# Mutating a nanobody against a bacterial winged helix-turn-helix regulator

The target is a bacterial winged helix-turn-helix transcriptional regulator.

Target sequence: MSNLHDLPSCPVGVTVRVIGSKWKLLILQQLSAGPMRFTELQAALDGISKKVLSTTLRSLDEDGIVIRAVHTGSPISVEYTLSDIGRSLQPVLDAMGAWGVRYRKWREHALPDAAKNKRGDAQ

Starting nanobody, numbered sequentially along the chain: QVQLQESGGGLVQPGGSLRLSCAASGSRFRIIDMGWYRQAPGKQRELVAAIDILGNTDYADSVKGRFTISRDNAKNTVYLQMNSLKPEDTAVYYCTADNQLAPSEYWGQGTQVTVSS

The two are predicted to dock like this:
């Protein structure tokens, strides 16, 4: 469990600490569209292992971002959903998406040889 | 997957106005960027206007002050109000969209706008 004393003083740093990994961000994007079961999340996140998904969901739950909800119907089901503070990340995700679209368009015109640039990184 | 339904094109006299609409449906994820491109016969497709989910807009120089883009995020719908239309605005206008997760760009089938007397 994370300790509040371990959070960075920089506010951007707090956000990075809480959601700053590829899998965390992808999970948040999936859950922004509604509740999902573990197997549904794994299927939607191509290449993630069960161990990594479980560990990442636990980290998000410990930080209060994701809730593991048990529904006592017949049959019993378990879903993951965003908490209220987790839902408040939507403007952050929107801003990241808007910038990503703009950057992709810029890169396609400004750096059309991105693959060659990777091979020629000796600049 | 994402379907874009365009409406509002047609024939109009110079100086007239048209309002284009485009509704996105079938997207499980938020539509981040929406906009309009146009292509006149024999010319390259060009950006007309774009608007992102935060409301930031971008316009081609040739339409600034005459065209206004807006969106209704709840309806995933983008609008293009075209005023003071000129013959050079004649083109097929295409609606575009990008969603939150996939680096996929979706395009409508296009709607014809013709400005002539």
């Amino acid at each position: 469990m994370s300790n509040l004393h371990d959070l960075p003083s920089c506010p951007v740093g707090v956000t990075v600490r809480v959601i700053g990994s590829k899998w965390k961000l992808l999970i948040l994007q999936q859950l922004s569209a509604g509740p999902m079961r573990f197997t549904e999340l794994q299927a939607a996140l191509d290449g993630i292992s069960k161990k990594v998904l479980s560990t990442t969901l636990r980290s998000l739950d410990e930080d209060g971002i994701v809730i593991r909800a048990v529904h006592t119907g017949s049959p019993i089901s378990v879903e993951y959903t965003l908490s209220d503070i987790g839902r408040s990340l939507q403007p952050v995700l929107d801003a990241m998406g808007a910038w990503g679209v703009r950057y992709r368009k810029w890169r396609e015109h400004a750096l059309p040889d991105a693959a060659k640039n990777k091979r020629g990184d000796a600049q | 997957q994402v379907q874009l339904q365009e409406s509002g094109g047609g024939l109009v006299q110079p100086g007239g106005s048209l309002r284009l609409s485009c509704a996105a449906s079938g997207s499980r994820f938020r539509i981040i960027d929406m906009g309009w491109y146009r292509q006149a016969p024999g010319k390259q497709r060009e950006l007309v206007a774009a608007i992102d989910i935060l409301g930031n807009t971008d316009y081609a120089d040739s339409v600034k002050g005459r065209f206004t883009i807006s969106r209704d995020n709840a309806k995933n719908t983008v609008y293009l109000q075209m005023n003071s239309l000129k013959p050079e605005d004649t083109a097929v206008y295409y609606c575009t969209a990008d969603n939150q997760l996939a680096p996929s760009e979706y395009w409508g089938q296009g709607t014809q706008v013709t400005v002539s007397s």

All structures and binding effects here come from computation, and none has been measured.

## 1. Arg28→Tyr and Leu54→Gly

This mutant combines Arg28→Tyr in CDR1 with Leu54→Gly in CDR2, and it is predicted to bind far worse than its parent, the starting nanobody. In the parent, Arg28 hydrogen-bonds to target Gln30 and rests against target Ala33, while Leu54 covers target Ala95.

The mutant cannot be placed reliably on the target. Tyrosine lacks arginine's charge and flexibility, and glycine has no side chain to cover an alanine, so either mutation could be responsible. Neither is kept.

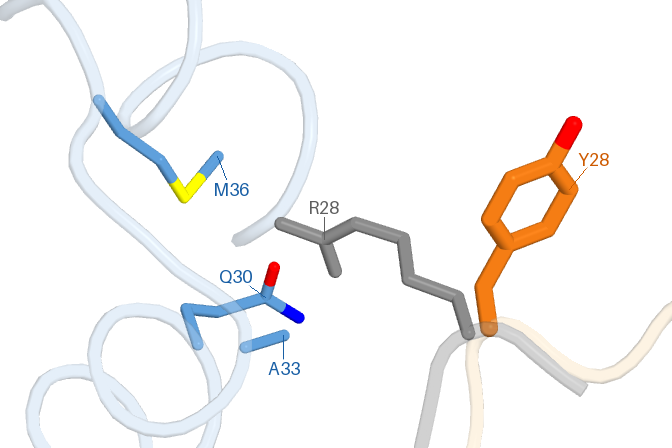
Arg28→Tyr near target Gln30, Ala33 and Met36, with the mutant laid onto the parent's pose, the old side chain gray, the new one orange and target residues blue. These views use one predicted model apiece and draw its polar contacts as dashes; a bond that most other predictions lack is treated as absent in the text.

## 2. Arg28→Ile

With Arg28→Ile alone, predicted binding is reduced. No dependable binding mode emerges, so the explanation has to be inferred from the parent. Isoleucine is short, branched and nonpolar, and its side chain cannot donate the hydrogen bond that arginine gives target Gln30. A long side chain with a polar tip seems to suit this spot better, and Arg28 stays.

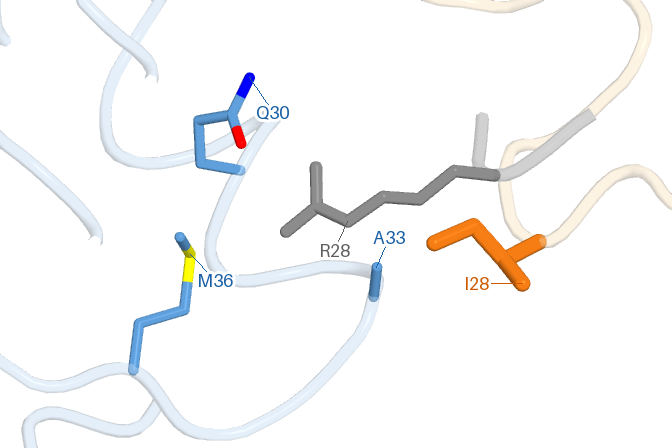
Arg28→Ile beside target Gln30, Ala33 and Met36.

## 3. Asp33→Glu

Asp33→Glu in CDR1 is computed to be favorable. The aspartate lies against target Val101 and forms a salt bridge with target Lys105. Glutamate, longer by a methylene, keeps the salt bridge but not the valine contact.

Elsewhere, binder Arg28 loses its hydrogen bond to target Gln30, and binder Asp52 loses its salt bridge to target Arg102. The contacts therefore do not explain the gain. This mutant becomes the parent.

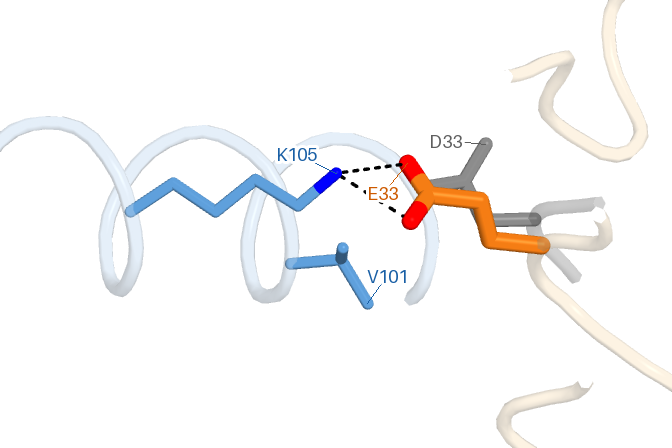
Asp33→Glu with target Val101 and Lys105.

## 4. Gln100→Met

Gln100→Met in CDR3 leaves predicted binding essentially unchanged. Both side chains sit against target Gln29, and in the mutant binder Arg28 regains its hydrogen bond to target Gln30. Methionine is close to glutamine in size and flexibility, which suggests that filling the space is enough here in this parent. Gln100 is retained.

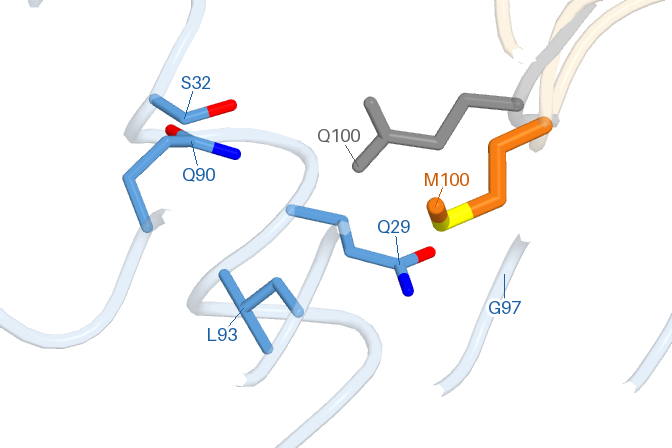
Gln100→Met among target Gln29, Ser32, Gln90, Leu93 and Gly97.

## 5. Ile32→Asp

Ile32→Asp in CDR1 brings a large predicted loss. Isoleucine lies over target Gly97 and Ala98, whose small size leaves a shallow, largely nonpolar patch on a helix. With aspartate, the model finds no convincing placement. The likely problem is that a carboxylate would have to shed water against a patch that offers no compensating charge. The mutation is dropped.

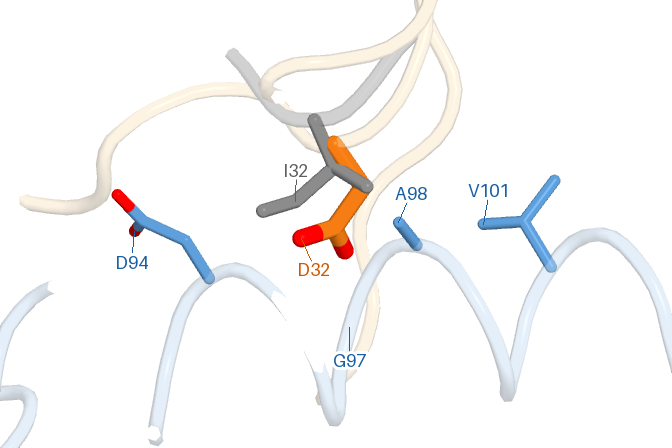
Ile32→Asp facing target Asp94, Gly97, Ala98 and Val101.

## 6. Arg28→Ser and Ile53→Arg

When Arg28→Ser is paired with Ile53→Arg in CDR2, predicted affinity is much lower. The parent's Arg28 touches target Ala33, and its Ile53 leans on target Asp94.

An arginine near that aspartate looks attractive on paper, but binder Arg30 already pairs with it, and another could crowd the site. Serine also gives up most of the reach at position 28. The mutant's pose is uncertain and the effects cannot be separated. The parent stands.

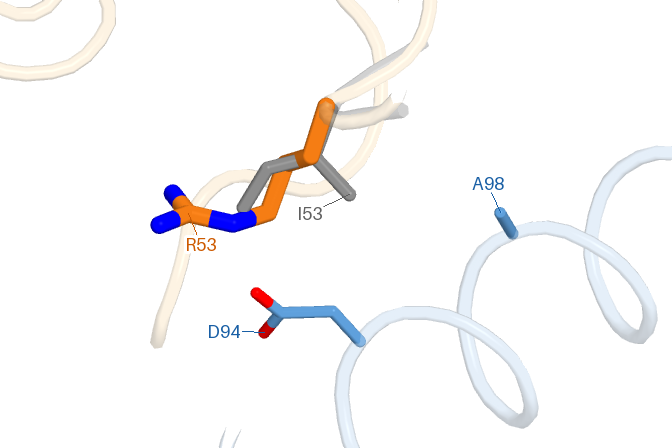
Ile53→Arg near target Asp94 and Ala98, with the mutant laid onto the parent's pose.

## 7. Arg28→Asn and Arg30→Gly

Together, Arg28→Asn and Arg30→Gly are computed to be strongly unfavorable. In the parent, Arg28 meets target Ala33, while Arg30 runs along target Gln90 and Asp94 and forms a salt bridge with the latter.

The mutant has no well-defined position on the target. Glycine cannot make that salt bridge and may loosen CDR1, although the shorter side chain at position 28 could contribute too. Both arginines stay.

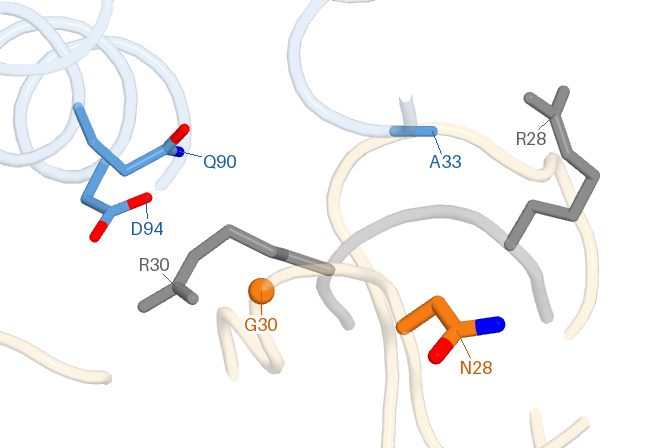
Arg30→Gly and Arg28→Asn with target Ala33, Gln90 and Asp94.

## 8. Asp52→Gly

The CDR2 mutant Asp52→Gly is predicted to bind worse. Aspartate rests against target Ala98, whereas glycine makes no lasting contact. Lost packing and a more flexible loop are plausible causes. So is the removal of a negative charge near target Arg102, even though this parent lacks a direct salt bridge there. Asp52 is kept.

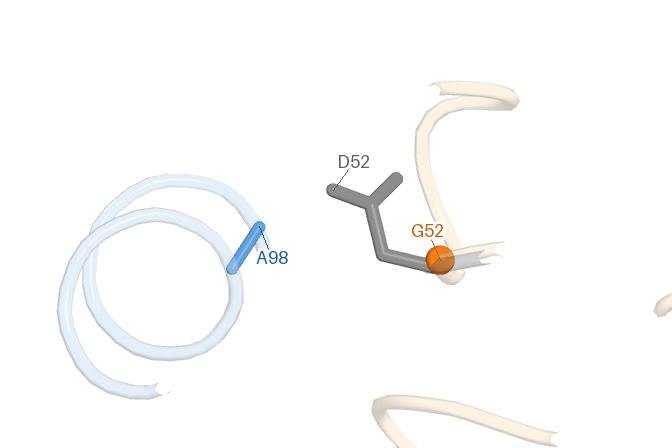
Asp52→Gly next to target Ala98.

## 9. Phe29→Ile

Predicted affinity is about the same with Phe29→Ile in CDR1. The phenyl ring lies against target Gln30 and Ala33, while isoleucine only grazes target Gln29 and Ala33. Binder Arg28 recovers its hydrogen bond to target Gln30, which may offset the thinner packing. The ring appears dispensable, but the parent does not change.

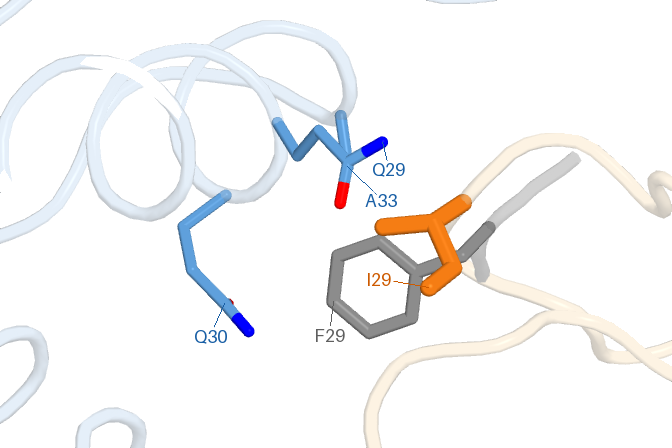
Phe29→Ile beside target Gln29, Gln30 and Ala33.

## 10. Glu33→Leu

Glu33→Leu is computed to be roughly neutral. The salt bridge to target Lys105 disappears, and leucine makes only glancing contact with that lysine and target Val101.

Meanwhile, binder Arg28 regains its hydrogen bond to target Gln30, and binder Asp52 its salt bridge to target Arg102. These may compensate, so a lost ion pair has to be judged along with the rest of the interface. The parent keeps Glu33.

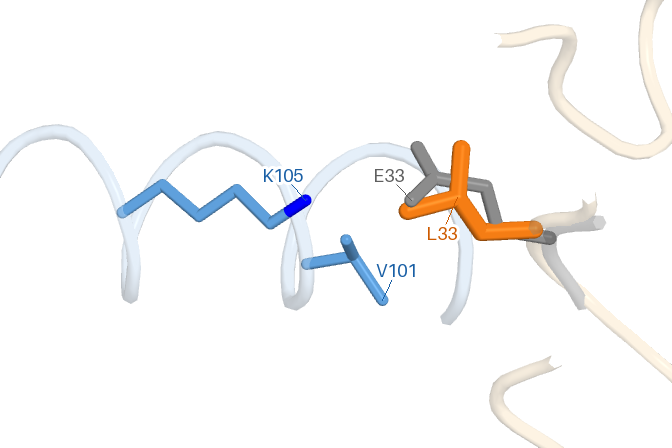
Glu33→Leu with target Val101 and Lys105.

## 11. Asp52→Glu

After Asp52→Glu, predicted binding is about where it was. Glutamate preserves both the negative charge and the contact with target Ala98. Binder Arg30 loses its packing against target Asp94, as does binder Ile32 against target Ala98, at no evident net cost. Position 52 seems to accept either acid, and the parent keeps aspartate.

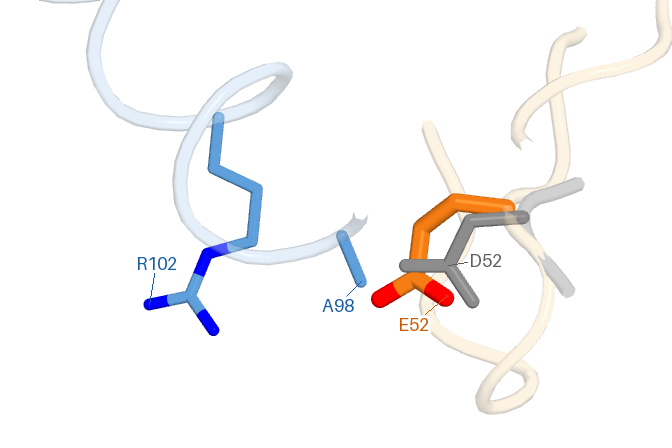
Asp52→Glu near target Ala98 and Arg102.

## 12. Asp52→Ile and Leu101→Ser

A mutant carrying Asp52→Ile and, in CDR3, Leu101→Ser is predicted to bind far worse. The parent's Asp52 contacts target Ala98 and its Leu101 contacts target Gln29, but the mutant yields no trustworthy complex.

Isoleucine puts a branched hydrocarbon where an acid sat, and serine removes most of leucine's packing surface. Either or both could account for the result, and neither is carried forward.

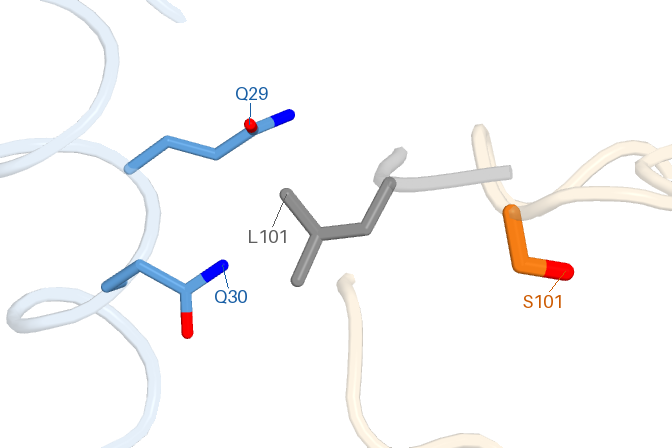
Leu101→Ser beside target Gln29 and Gln30.

## 13. Phe29→Tyr

Phe29→Tyr makes no appreciable difference to predicted binding. Where phenylalanine presses against target Gln30 and Ala33, tyrosine hydrogen-bonds to that glutamine. Exposed polar groups already bond to water, so such an exchange can plausibly come out even. Position 29 again looks tolerant of sizeable side chains, and Phe29 remains.

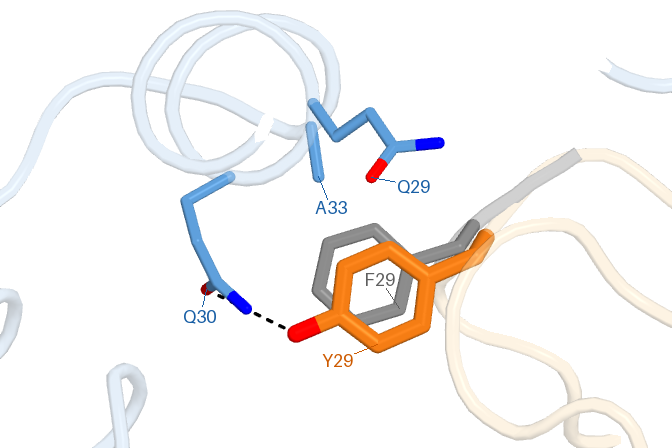
Phe29→Tyr with target Gln29, Gln30 and Ala33.

## 14. Glu33→Ala

With Glu33→Ala, predicted affinity holds roughly steady. The alanine has no persistent target contact, but binder Asp98 in CDR3 takes over the salt bridge to target Lys105 and settles against target Val101. Binder Arg28 also regains its hydrogen bond to target Gln30, while binder Leu54 loses contact with target Ala98.

Since alanine and leucine both match glutamate, the earlier gain may owe more to removing aspartate than to anything glutamate adds. The parent still carries Glu33.

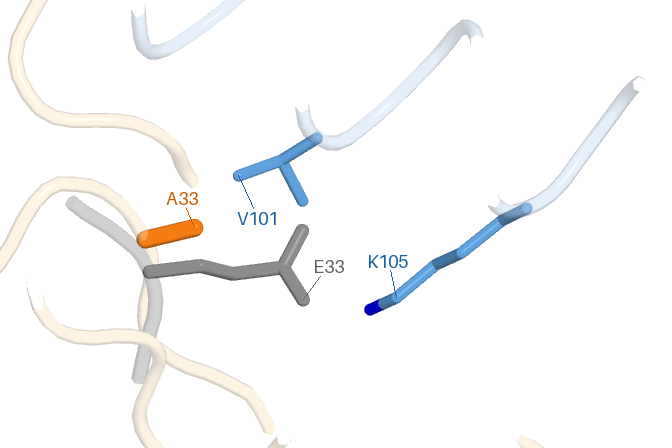
Glu33→Ala facing target Val101 and Lys105.

## 15. Asp52→Leu

Predicted binding is sharply reduced by Asp52→Leu. The parent's aspartate sits against target Ala98, and with leucine the nanobody has no reliable placement.

Glutamate is tolerated here, glycine is unfavorable and leucine much more so, which makes size alone a poor explanation. More likely, the neighborhood of target Arg102 favors an acid and accepts a gap more readily than nonpolar bulk. Asp52 stays.

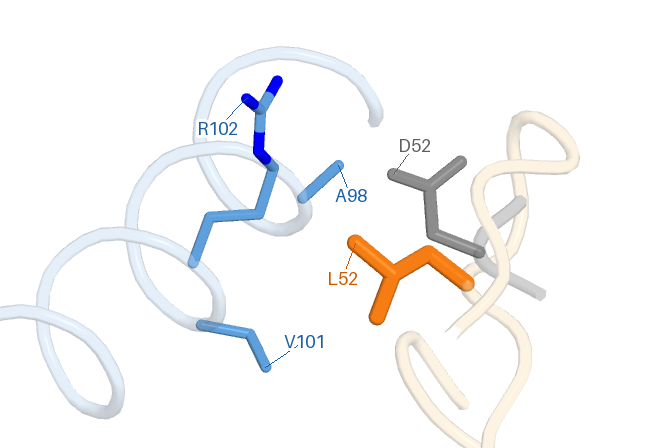
Asp52→Leu among target Ala98, Val101 and Arg102.

## 16. Pro103→Gln

Pro103→Gln in CDR3 gives neither a clear predicted gain nor a loss. Proline only brushes target Arg104, and glutamine finds no stable partner. Binder Leu101 also slips off target Gln29, with little apparent consequence. Position 103 seems peripheral in this parent, which keeps its proline.

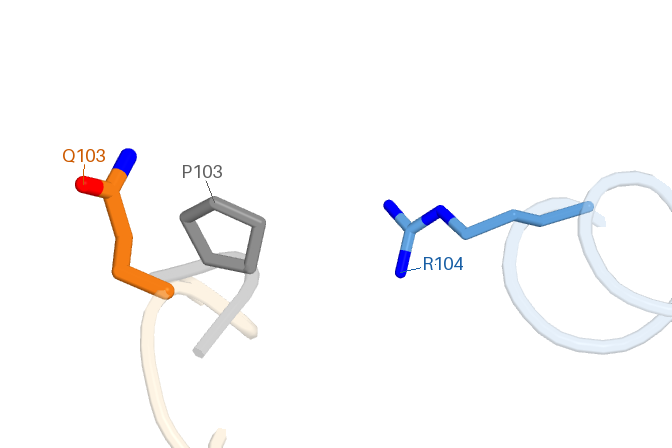
Pro103→Gln near target Arg104.

## 17. Leu101→Met and Glu105→Pro

Combining Leu101→Met with Glu105→Pro, both in CDR3, gives a predicted gain. Methionine lies against target Gln29 as leucine did, and binder position 105 has no sustained target contact before or after. Binder Asp98 picks up target Val101, while binder Leu54 loses target Ala98.

Flexible methionine may fit the surface better, or proline may restrain the loop in a useful shape. Neither mutation is tested alone, so neither can be given the credit. Both go into the new parent.

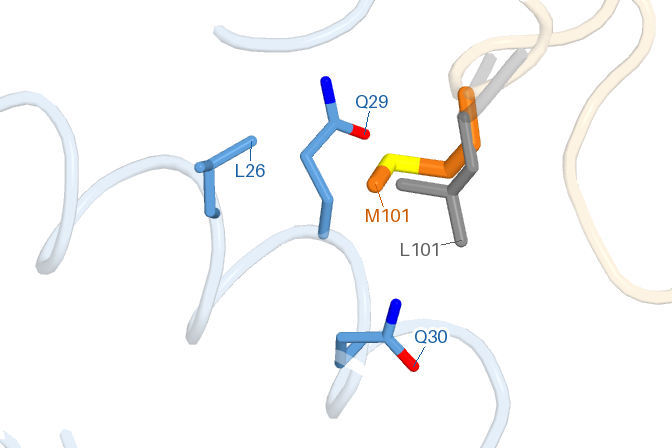
Leu101→Met with target Leu26, Gln29 and Gln30.

## 18. Ile32→Val

Predicted affinity is higher with Ile32→Val. Valine covers target Gly97 and Ala98 just as isoleucine does, and the new contacts appear in CDR3. Binder Asp98 forms a salt bridge with target Lys105, and binder Gln100 hydrogen-bonds to the backbone of target Leu93.

A reasonable inference is that valine keeps the nonpolar character that aspartate lacked, while its smaller size lets neighboring loops settle closer. This mutant becomes the parent.

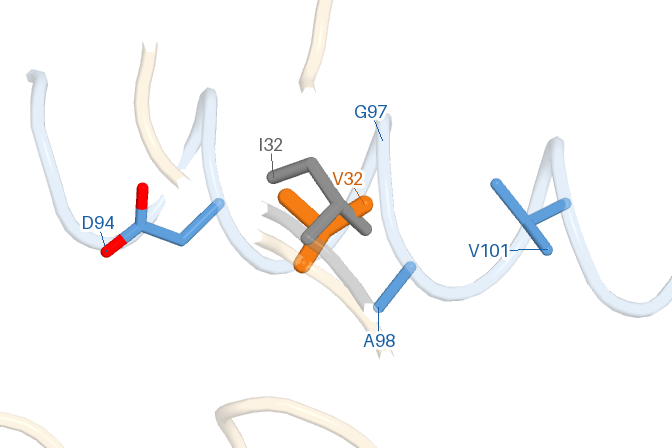
Ile32→Val facing target Asp94, Gly97, Ala98 and Val101.

## 19. Arg30→Tyr

Arg30→Tyr is computed to be highly unfavorable. Arginine's packing along target Gln90 and Asp94 and its salt bridge to the aspartate are gone. Tyrosine instead touches target Gln29 and hydrogen-bonds to target Gln90 and Asp94, including the latter's backbone.

Binder Arg28 trades its bond to the target Gln30 side chain for bonds to the backbone of target Gln30 and Ala33, and it reaches target Met36. Binder Phe29 loses target Gln30, and binder Val32 loses target Ala98. The new hydrogen bonds apparently cannot replace the charge pairing and nearby packing, so Arg30 is retained.

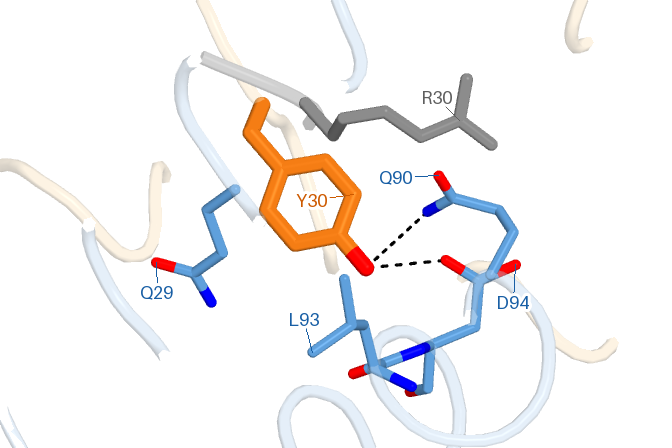
Arg30→Tyr near target Gln29, Gln90, Leu93 and Asp94, with the parent laid onto the mutant's pose.

## The final design

The best design is mutant 18, which carries Ile32→Val, Asp33→Glu, Leu101→Met and Glu105→Pro. It is predicted to bind far better than the starting nanobody, although confidence in its modelled interface is only moderate.

Final sequence: QVQLQESGGGLVQPGGSLRLSCAASGSRFRIVEMGWYRQAPGKQRELVAAIDILGNTDYADSVKGRFTISRDNAKNTVYLQMNSLKPEDTAVYYCTADNQMAPSPYWGQGTQVTVSS

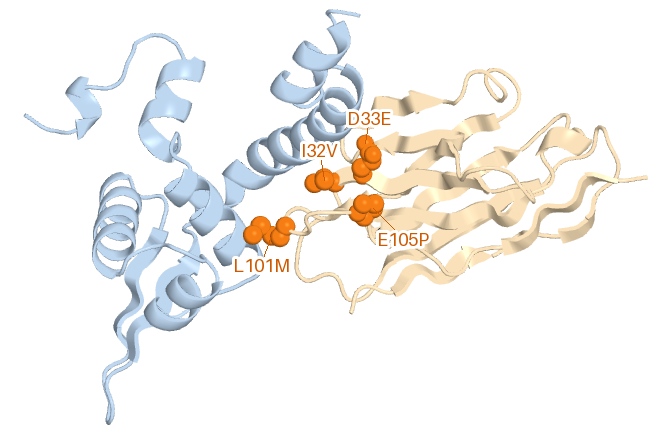
The whole final complex, with the target pale blue, the binder pale orange and side chains that differ from the start as orange spheres.

## What this target wants from a binder

The predictions favor compact nonpolar contact with the helical patch at target Gly97 and Ala98, flanked by complementary charges. At binder position 32, that means valine over isoleucine. Around it, they favor arginine at binder position 30 to pair with target Asp94, and an acid at binder position 52 near target Arg102. Target Lys105 pairs with binder Glu33 and Asp98, though position 33 does about as well with leucine or alanine.

Near target Gln29, Gln30 and Ala33, the predictions favor keeping binder Arg28, while position 29 accepts phenylalanine, tyrosine or isoleucine, and position 100 glutamine or methionine. Binder Met101 and Pro105 are supported only as a pair. Binder Ile53 and Leu54 cover target Asp94 and Ala95, but their individual importance is untested.

The substitutions to avoid, as computed, are aspartate at binder position 32, leucine or glycine at 52, isoleucine at 28 and tyrosine at 30, even though that tyrosine offers new hydrogen bonds.